# Nanobody mutations against methylmalonyl-CoA epimerase

The target is a bacterial methylmalonyl-CoA epimerase.

Target sequence: MIKKINHVGVAVKDLDKAVSLFENAFGAKVIFRKVFEDQKLESAMVSMGENRFELSQTIDPDGVMGKFIENRGEGIHHVSLQVEDMEKAIAHFENQGLKVVGKGTVGSGGNKICFLHPKDIFGVLIEIIEPAKG

Starting nanobody, numbered sequentially along the chain: QVQLQESGGGLVQAGGSLRLSCTYSGQGFSTSAMGWFRQAPGKERETVATISWSGRSTQYADAVKGRFTISRDNAKDTVYLEMNSLKPEDTAVYYCASNYFGLPSGIFDNWGQGTQVTVSS

Folding the sequences together gives this model.
Amino acid sequence: MIKKINHVGVAVKDLDKAVSLFENAFGAKVIFRKVFEDQKLESAMVSMGENRFELSQTIDPDGVMGKFIENRGEGIHHVSLQVEDMEKAIAHFENQGLKVVGKGTVGSGGNKICFLHPKDIFGVLIEIIEPAKG
Amino acid sequence: QVQLQESGGGLVQAGGSLRLSCTYSGQGFSTSAMGWFRQAPGKERETVATISWSGRSTQYADAVKGRFTISRDNAKDTVYLEMNSLKPEDTAVYYCASNYFGLPSGIFDNWGQGTQVTVSS
């Protein structure tokens, strides 16, 4: 069901410094860097081999990353897990007693996404992603 | 466990006013964004107003701007919707909802049972 970890999302205070750290310490390469106005944040997706991290800085202290940093500081915000079939995955997660939120959300690049509520998973926000086909 | 309870609905004449309240039970109110939503018969549920966790940012549907005000009282774990200059088109079930800490903006994960607002001509 889960194919792989698609990426790990990290909340940071200074995106330029975070990107430089990942480039210099881990040999990371920037795949893209973009402002997401609806979420009031700027993100850089970086890769290290097959692994991806989404580093995100808030633009607005009241946005999602501003709220996270204010209350928990910098750190891992979410883990994104890749599935082949969103509908089958949702049915399975709900059968296991997990609360699925954000059904029908379309992410950047046309990917289908949803989330597993962190209260069911030790406070960890799990994003579920089905990549767009070709 | 988070529970939301709306109150303050009822029947009101066009041009009148109502104040809806939503009490939040459980942890996390001060770190949750809150919203009011409404659903008229045969229509999809729509956003009416949202307020950030800090209370510093608010947003309103175009149809209610200037007439409705969302506010929050973090000491009482309560969010309000003050509705003025009510129109028959405002008739709907009004729902309170919260955006749990950590979830992306716009994803509301807890919902109240709703309170009916009916505006007569």

All structures and binding effects here are computed, not measured.

## Variant 1: T31Y, F101D, G102M

In which direction do T31Y in CDR1 and F101D and G102M in CDR3 shift affinity for the target?

Result: Upward; predicted affinity rises, and this variant becomes the incumbent.

The starting design cannot be placed reliably on the target, but this one can. Binder Y31 rests against target E70 and N71. Binder D101 lies against target K67, hydrogen-bonds to N71 and forms a salt bridge with R72. Where glycine had no side chain, binder M102 nestles among target F68, R72, P118 and L125, with a backbone hydrogen bond to H77. Charge pairing and hydrophobic burial plausibly both help, though no single mutation can be credited.

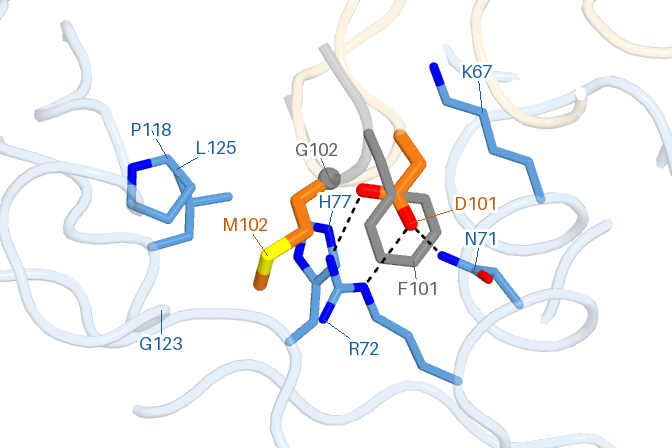
G102M and F101D, with old side chains in gray, new ones in orange and target residues, including N71, R72, P118 and L125, in blue. Only one of the repeated predictions is pictured each time, with dashes for its possible hydrogen bonds; the description keeps to bonds found in a majority of the models.

## Variant 2: S105D

Is binding gained or reduced with S105D in CDR3?

Result: Gained, by prediction, and S105D is carried forward.

Binder S105 makes a backbone hydrogen bond to target Q39, whereas D105 forms a salt bridge with target K67. A negative partner for that lysine probably accounts for the gain.

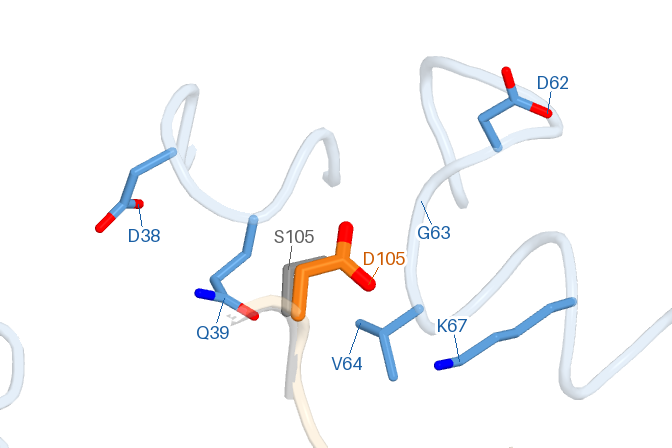
S105D with target Q39, V64 and K67.

## Variant 3: Y100R, L103E

How does the CDR3 variant Y100R, L103E stack up against the incumbent on binding?

Result: Far behind it in the prediction, so the incumbent stays.

In the incumbent, Y100 hydrogen-bonds to target R72 and leans on H117 and P118, while binder L103 meets target V101 and makes a backbone hydrogen bond to K67. The variant has no dependable bound arrangement. An arginine near target R72 and a carboxylate on a nonpolar surface could each be costly.

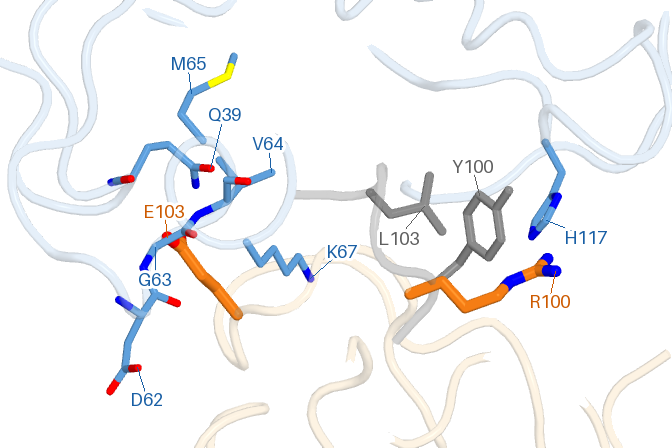
Y100R and L103E laid onto the earlier design's pose, with target Q39, V64, K67 and H117.

## Variant 4: S54T, D101F, D105S

What would you expect S54T in CDR2, with the CDR3 reversions D101F and D105S, to do to binding strength, if anything?

Result: Probably nothing; predicted binding is about the same, and the incumbent remains.

Binder T54 keeps serine's hydrogen bond to target D62 and adds packing there. F101 trades the binder's polar links to target N71 and R72 for packing across K67, F68, N71 and R72. Binder S105 returns to target Q39, giving up the K67 salt bridge. Binder R56 also loses target D62, and binder Y100 its hydrogen bond to target R72. Gains and losses may cancel.

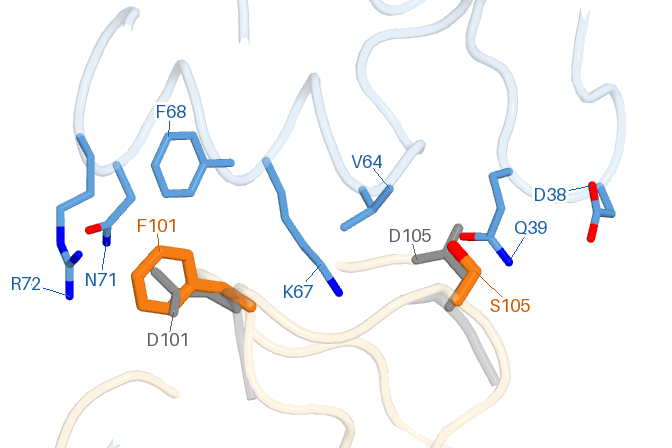
D101F and D105S with target Q39, K67, F68, N71 and R72.

## Variant 5: Y31R, D109T, N110K

Which way does affinity move with Y31R in CDR1 and D109T and N110K in CDR3?

Result: Downward; predicted affinity drops, and none is kept.

Binder R31 still touches target N71 but lacks tyrosine's contact with E70. Binder T109 keeps the backbone hydrogen bond to target K99 and lies against V101 and H117, but loses aspartate's hydrogen bond to H117. Binder N110 only grazes target K99, and K110 finds no lasting partner. Elsewhere, binder L103 gains packing, while W53, Y100 and D101 lose or exchange hydrogen bonds. The cost cannot be assigned to one mutation.

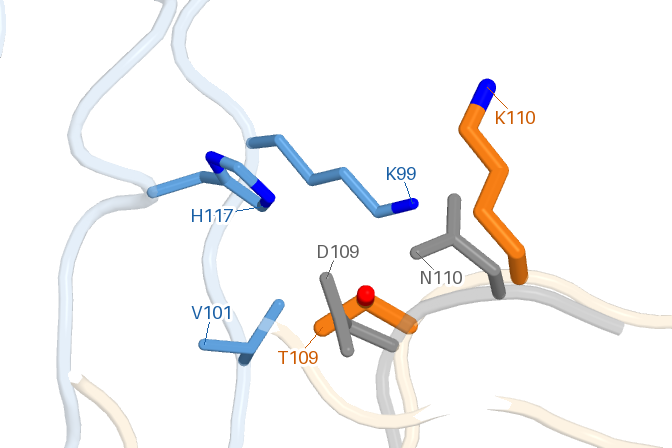
D109T and N110K with target K99, V101 and H117.

## Variant 6: S52K

Does S52K in CDR2 increase binding or reduce it?

Result: Modelled binding is reduced, so S52 stays.

Binder S52 hydrogen-bonds to target D62. Lysine keeps touching D62 but swaps that bond for a salt bridge with target D60, and binder W53 shifts its hydrogen bond from the backbone of target P61 to that of D62. The new charge pair apparently does not repay the rearrangement here.

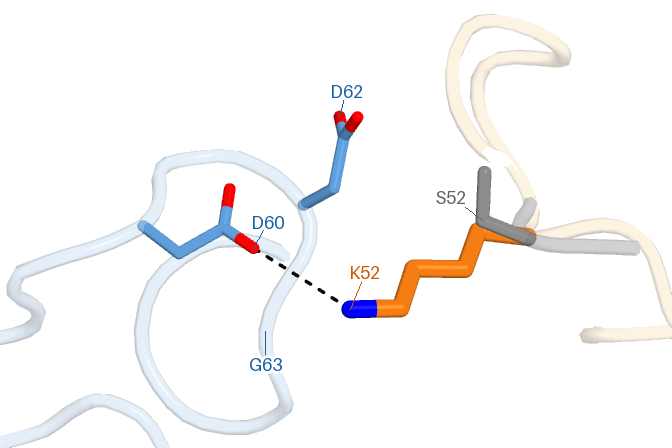
S52K with target D60, D62 and G63.

## Variant 7: M102I, L103A, D105Y

How does the CDR3 variant M102I, L103A, D105Y compare with the incumbent?

Result: Far behind it on predicted binding, and it is set aside.

No reliable complex emerges. The incumbent relies on M102 at the patch around target F68 and L125, on L103 at target V101, and on D105 at target K67. Branched isoleucine may fit poorly, alanine offers less surface and tyrosine removes the charge, but these effects are not separated.

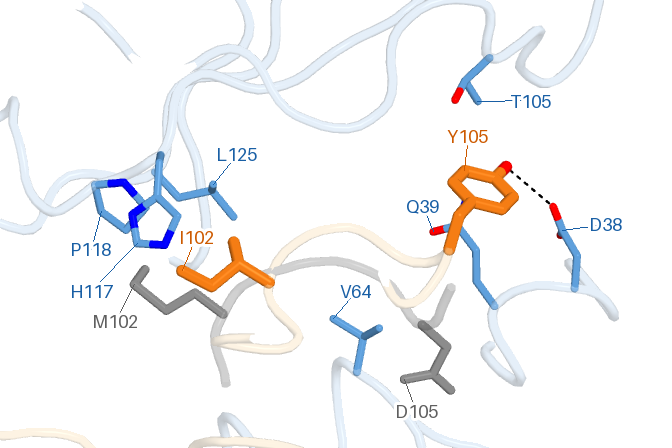
M102I and D105Y with target Q39, V64, P118 and L125.

## Variant 8: S54T

What, if anything, should S54T alone in CDR2 do to binding strength?

Result: Probably strengthen it; the prediction improves, and this variant becomes the incumbent.

Threonine preserves the hydrogen bond to target D62 and also presses against it, plausibly through its extra methyl group. Binder W53 gains packing with target P61, while binder R56 loses its packing with D62. This suggests that the reversions in variant 4 offset a benefit from S54T.

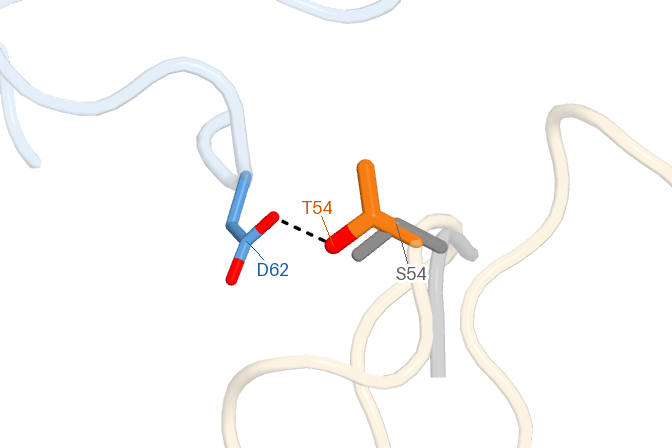
S54T with target D62.

## Variant 9: S52Y, D105N, D109S

In which direction do S52Y in CDR2 and D105N and D109S in CDR3 shift affinity?

Result: Sharply downward, as computed; the incumbent holds.

The variant cannot be positioned with confidence. Tyrosine may crowd the spot where binder S52 bonds to target D62. Binder N105 cannot form a salt bridge with target K67, and S109 may be too short to reach target H117 as aspartate does. Any of these could contribute.

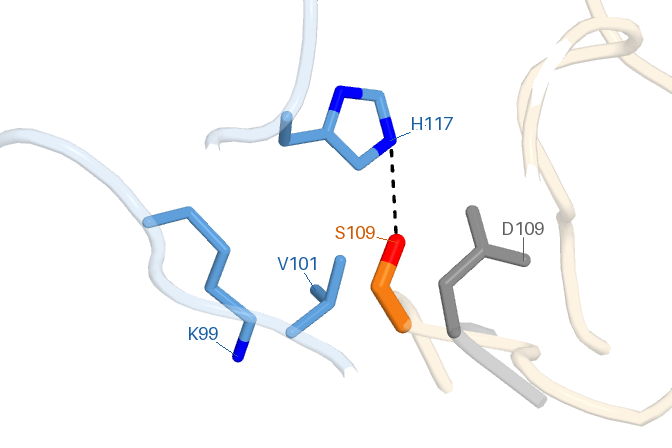
D109S with target K99, V101 and H117.

## Variant 10: D109M

Is binding gained or reduced with D109M in CDR3?

Result: Reduced, by prediction, so D109 is retained.

Methionine keeps the backbone hydrogen bond to target K99 and the packing against H117, but loses the hydrogen bond to that histidine. The polar link seems to matter more than a new contact between binder L103 and target L125.

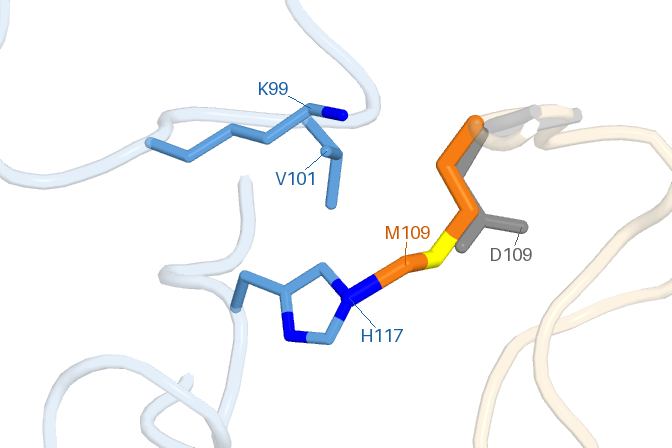
D109M with target K99, V101 and H117.

## Variant 11: D101Y

How does D101Y in CDR3 stack up against the incumbent?

Result: Roughly level on predicted binding, and D101 stays.

Aspartate's hydrogen bond to target N71 and salt bridge with R72 give way to a ring that spreads over K67, F68, N71 and R72, with a hydrogen bond to R72. Binder Y100 and M102 lose their own contacts with that arginine. Aromatic packing appears to be an even trade for charge pairing here.

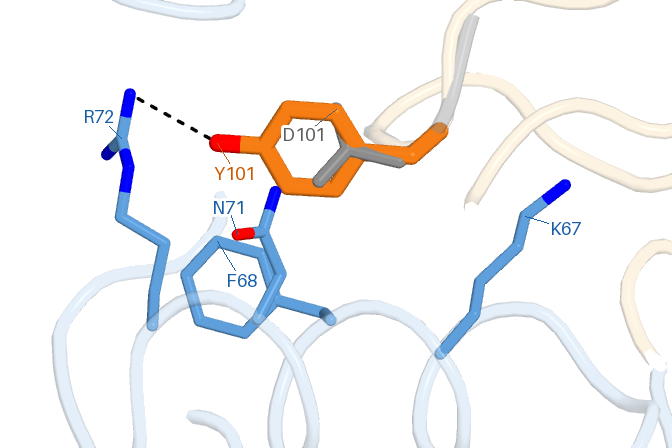
D101Y with target K67, F68, N71 and R72.

## Variant 12: W53Y, M102Y

What would you expect W53Y in CDR2 and M102Y in CDR3 to do to binding?

Result: Probably weaken it greatly, according to the prediction; neither is adopted.

In the incumbent, W53 covers target P61, D62, K67 and E70 and hydrogen-bonds to the backbone of the first two. Binder M102 sits among target F68, R72, P118 and L125. The variant yields no trustworthy placement. Tyrosine may be too small at 53, too bulky and rigid at 102, or both.

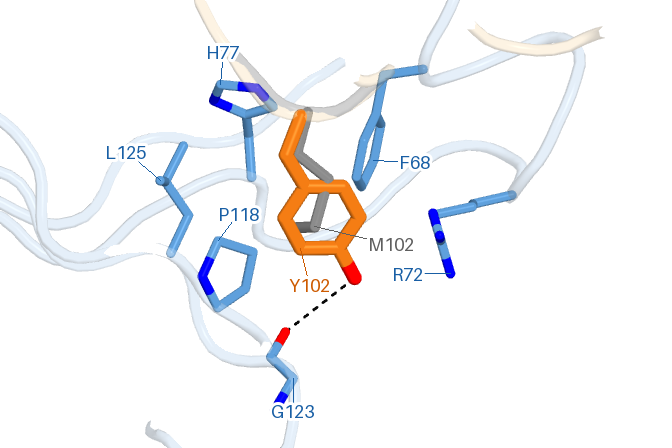
M102Y with target F68, R72, H77, P118 and L125.

## Variant 13: P104I

Which way does P104I in CDR3 move affinity?

Result: Downward; computed affinity drops, and proline remains.

Isoleucine retains proline's contact with target F115 and adds V64, while binder D101 gains packing against target R72. These contacts do not explain the decline. Proline may help by holding the loop in shape.

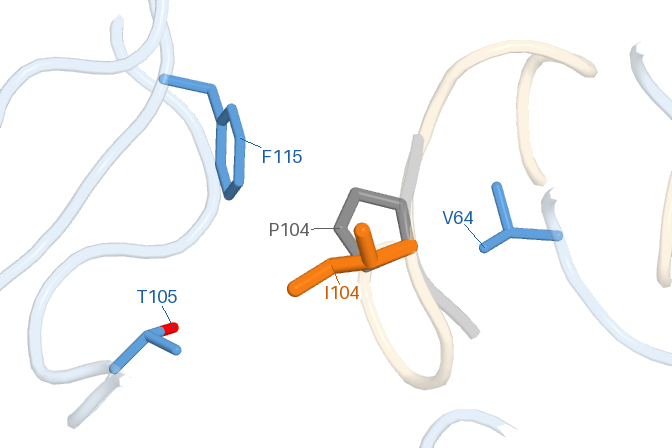
P104I with target V64, T105 and F115.

## Variant 14: Y100T, P104A

Do Y100T and P104A in CDR3 increase binding or reduce it?

Result: Predicted binding is greatly reduced, and the incumbent stands.

The variant's position on the target is unresolved. Threonine probably cannot span target R72, H117 and P118 as binder Y100 does, and alanine lacks the rigid ring that binder P104 sets against target F115. Their shares of the loss are unknown.

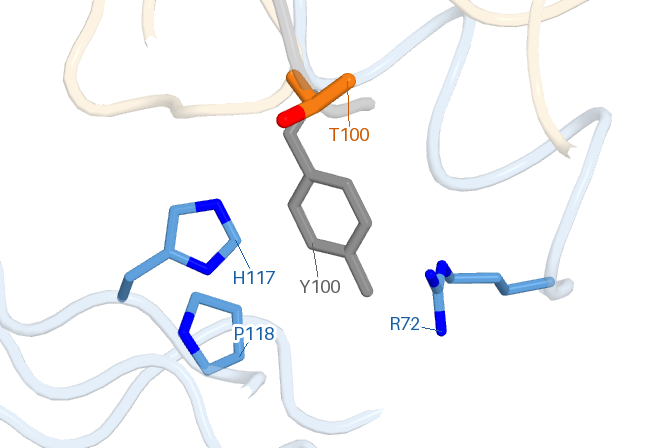
Y100T laid onto the earlier design's pose, with target R72, H117 and P118.

## Variant 15: A33D, S57Y

How does the variant with A33D in CDR1 and S57Y in CDR2 compare with the incumbent?

Result: Ahead of it on predicted binding, and both mutations are carried forward.

Binder A33 has no stable partner, but D33 forms a salt bridge with target K67. Binder S57 merely brushes target K40 and D62, whereas Y57 lies against D60 and D62 and hydrogen-bonds to D60. Binder D105 exchanges its K67 salt bridge for backbone-mediated hydrogen bonds with target Q39 and V64, and binder W53 loses packing with target P61. Either mutation, or both, may supply the gain.

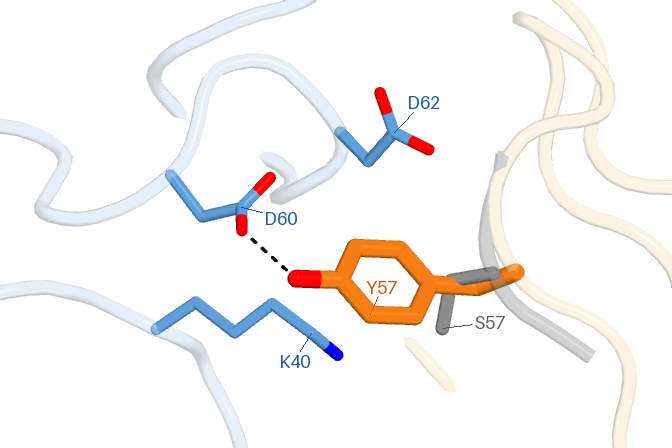
S57Y with target K40, D60 and D62.

## Variant 16: S52K

With binder D33, T54 and Y57 now present, what should S52K do to binding strength, if anything?

Result: Probably nothing; the prediction is about level, and S52 is kept.

Lysine still touches target D62 and now hydrogen-bonds to its backbone, without the D60 salt bridge of variant 6. Binder Y57 loses hold of target D60, while binder Y31 gains contact with target K67. The cost of lysine seems to depend on its neighbors, though it helps in neither setting.

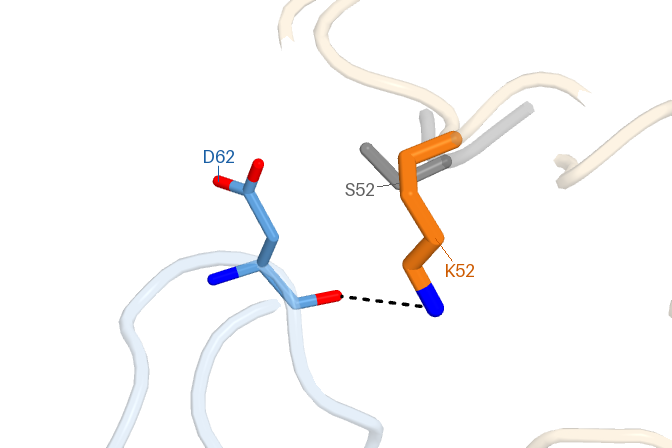
S52K with target D62.

## Variant 17: Y31T, Y57S

In which direction do the reversions Y31T in CDR1 and Y57S in CDR2 shift affinity?

Result: Downward; modelled affinity drops, so both tyrosines stay.

Binder T31 reaches target N71 but no longer E70. Binder S57 loses target D60 and only skims K40 and D62. The small side chains probably cover too little surface, though neither is tested alone.

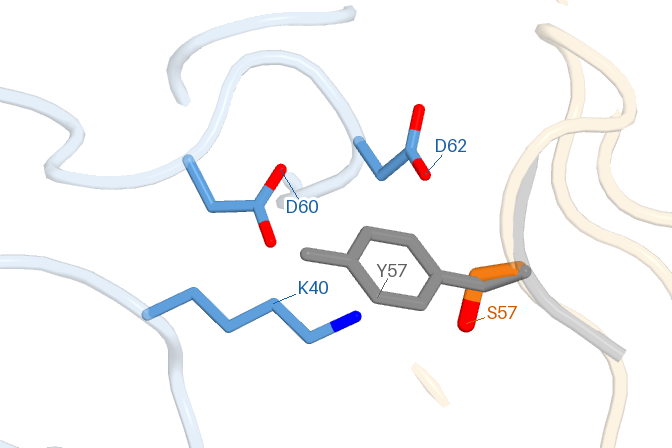
Y57S with target K40, D60 and D62.

## Variant 18: R56F

Is binding gained or reduced with R56F in CDR2?

Result: Greatly reduced, by prediction, and R56 is retained.

Binder R56 forms a salt bridge with target D62, which phenylalanine hardly reaches. Replacing a positive charge with a nonpolar ring beside this acidic loop is the likely cause.

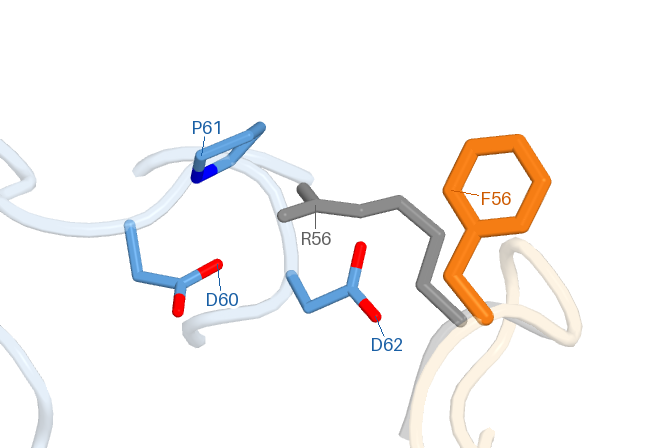
R56F with target D60, P61 and D62.

## The final design

The best design overall is variant 15, which carries T31Y, A33D, S54T, S57Y, F101D, G102M and S105D. It is predicted to bind far better than the start, with moderate confidence in the modelled interface.

Final sequence: QVQLQESGGGLVQAGGSLRLSCTYSGQGFSYSDMGWFRQAPGKERETVATISWTGRYTQYADAVKGRFTISRDNAKDTVYLEMNSLKPEDTAVYYCASNYDMLPDGIFDNWGQGTQVTVSS

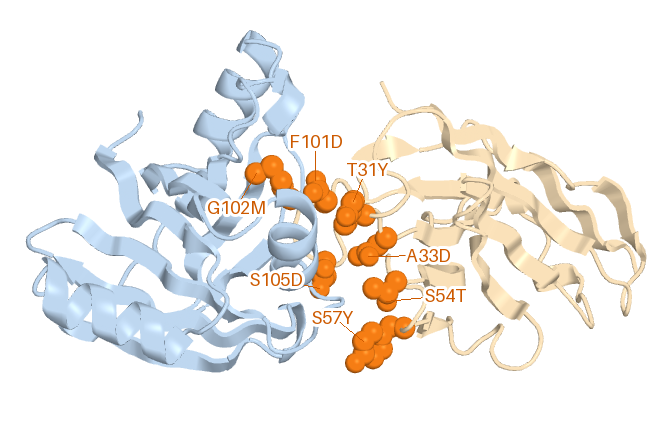
The whole final complex, with the target in pale blue, the binder in pale orange and side chains that differ from the start as orange spheres.

## What this target wants from a binder

At the target's acidic D60–D62 loop, the predictions favor hydroxyl groups at binder S52, T54 and Y57, alongside the broad ring of W53 and a positive charge at R56. Along the target's K67–R72 stretch, they favor an acidic partner for K67 at binder 33 or 105, tyrosine at binder 31, and aspartate or tyrosine at binder 101.

The favored CDR3 also supplies packing: Y100 against target H117 and P118, flexible M102 against target F68 and L125, and L103, P104 and I107 over target V101 and F115. Binder N99 and D109 add hydrogen bonds to target K67 and H117, respectively.

Single mutations argue against a nonpolar replacement for binder R56 or D109, or isoleucine for P104, and show no predicted benefit from lysine at 52. Every variant replacing binder Y100 or M102 is predicted to bind far worse, though always with other mutations present, so both are best left in place.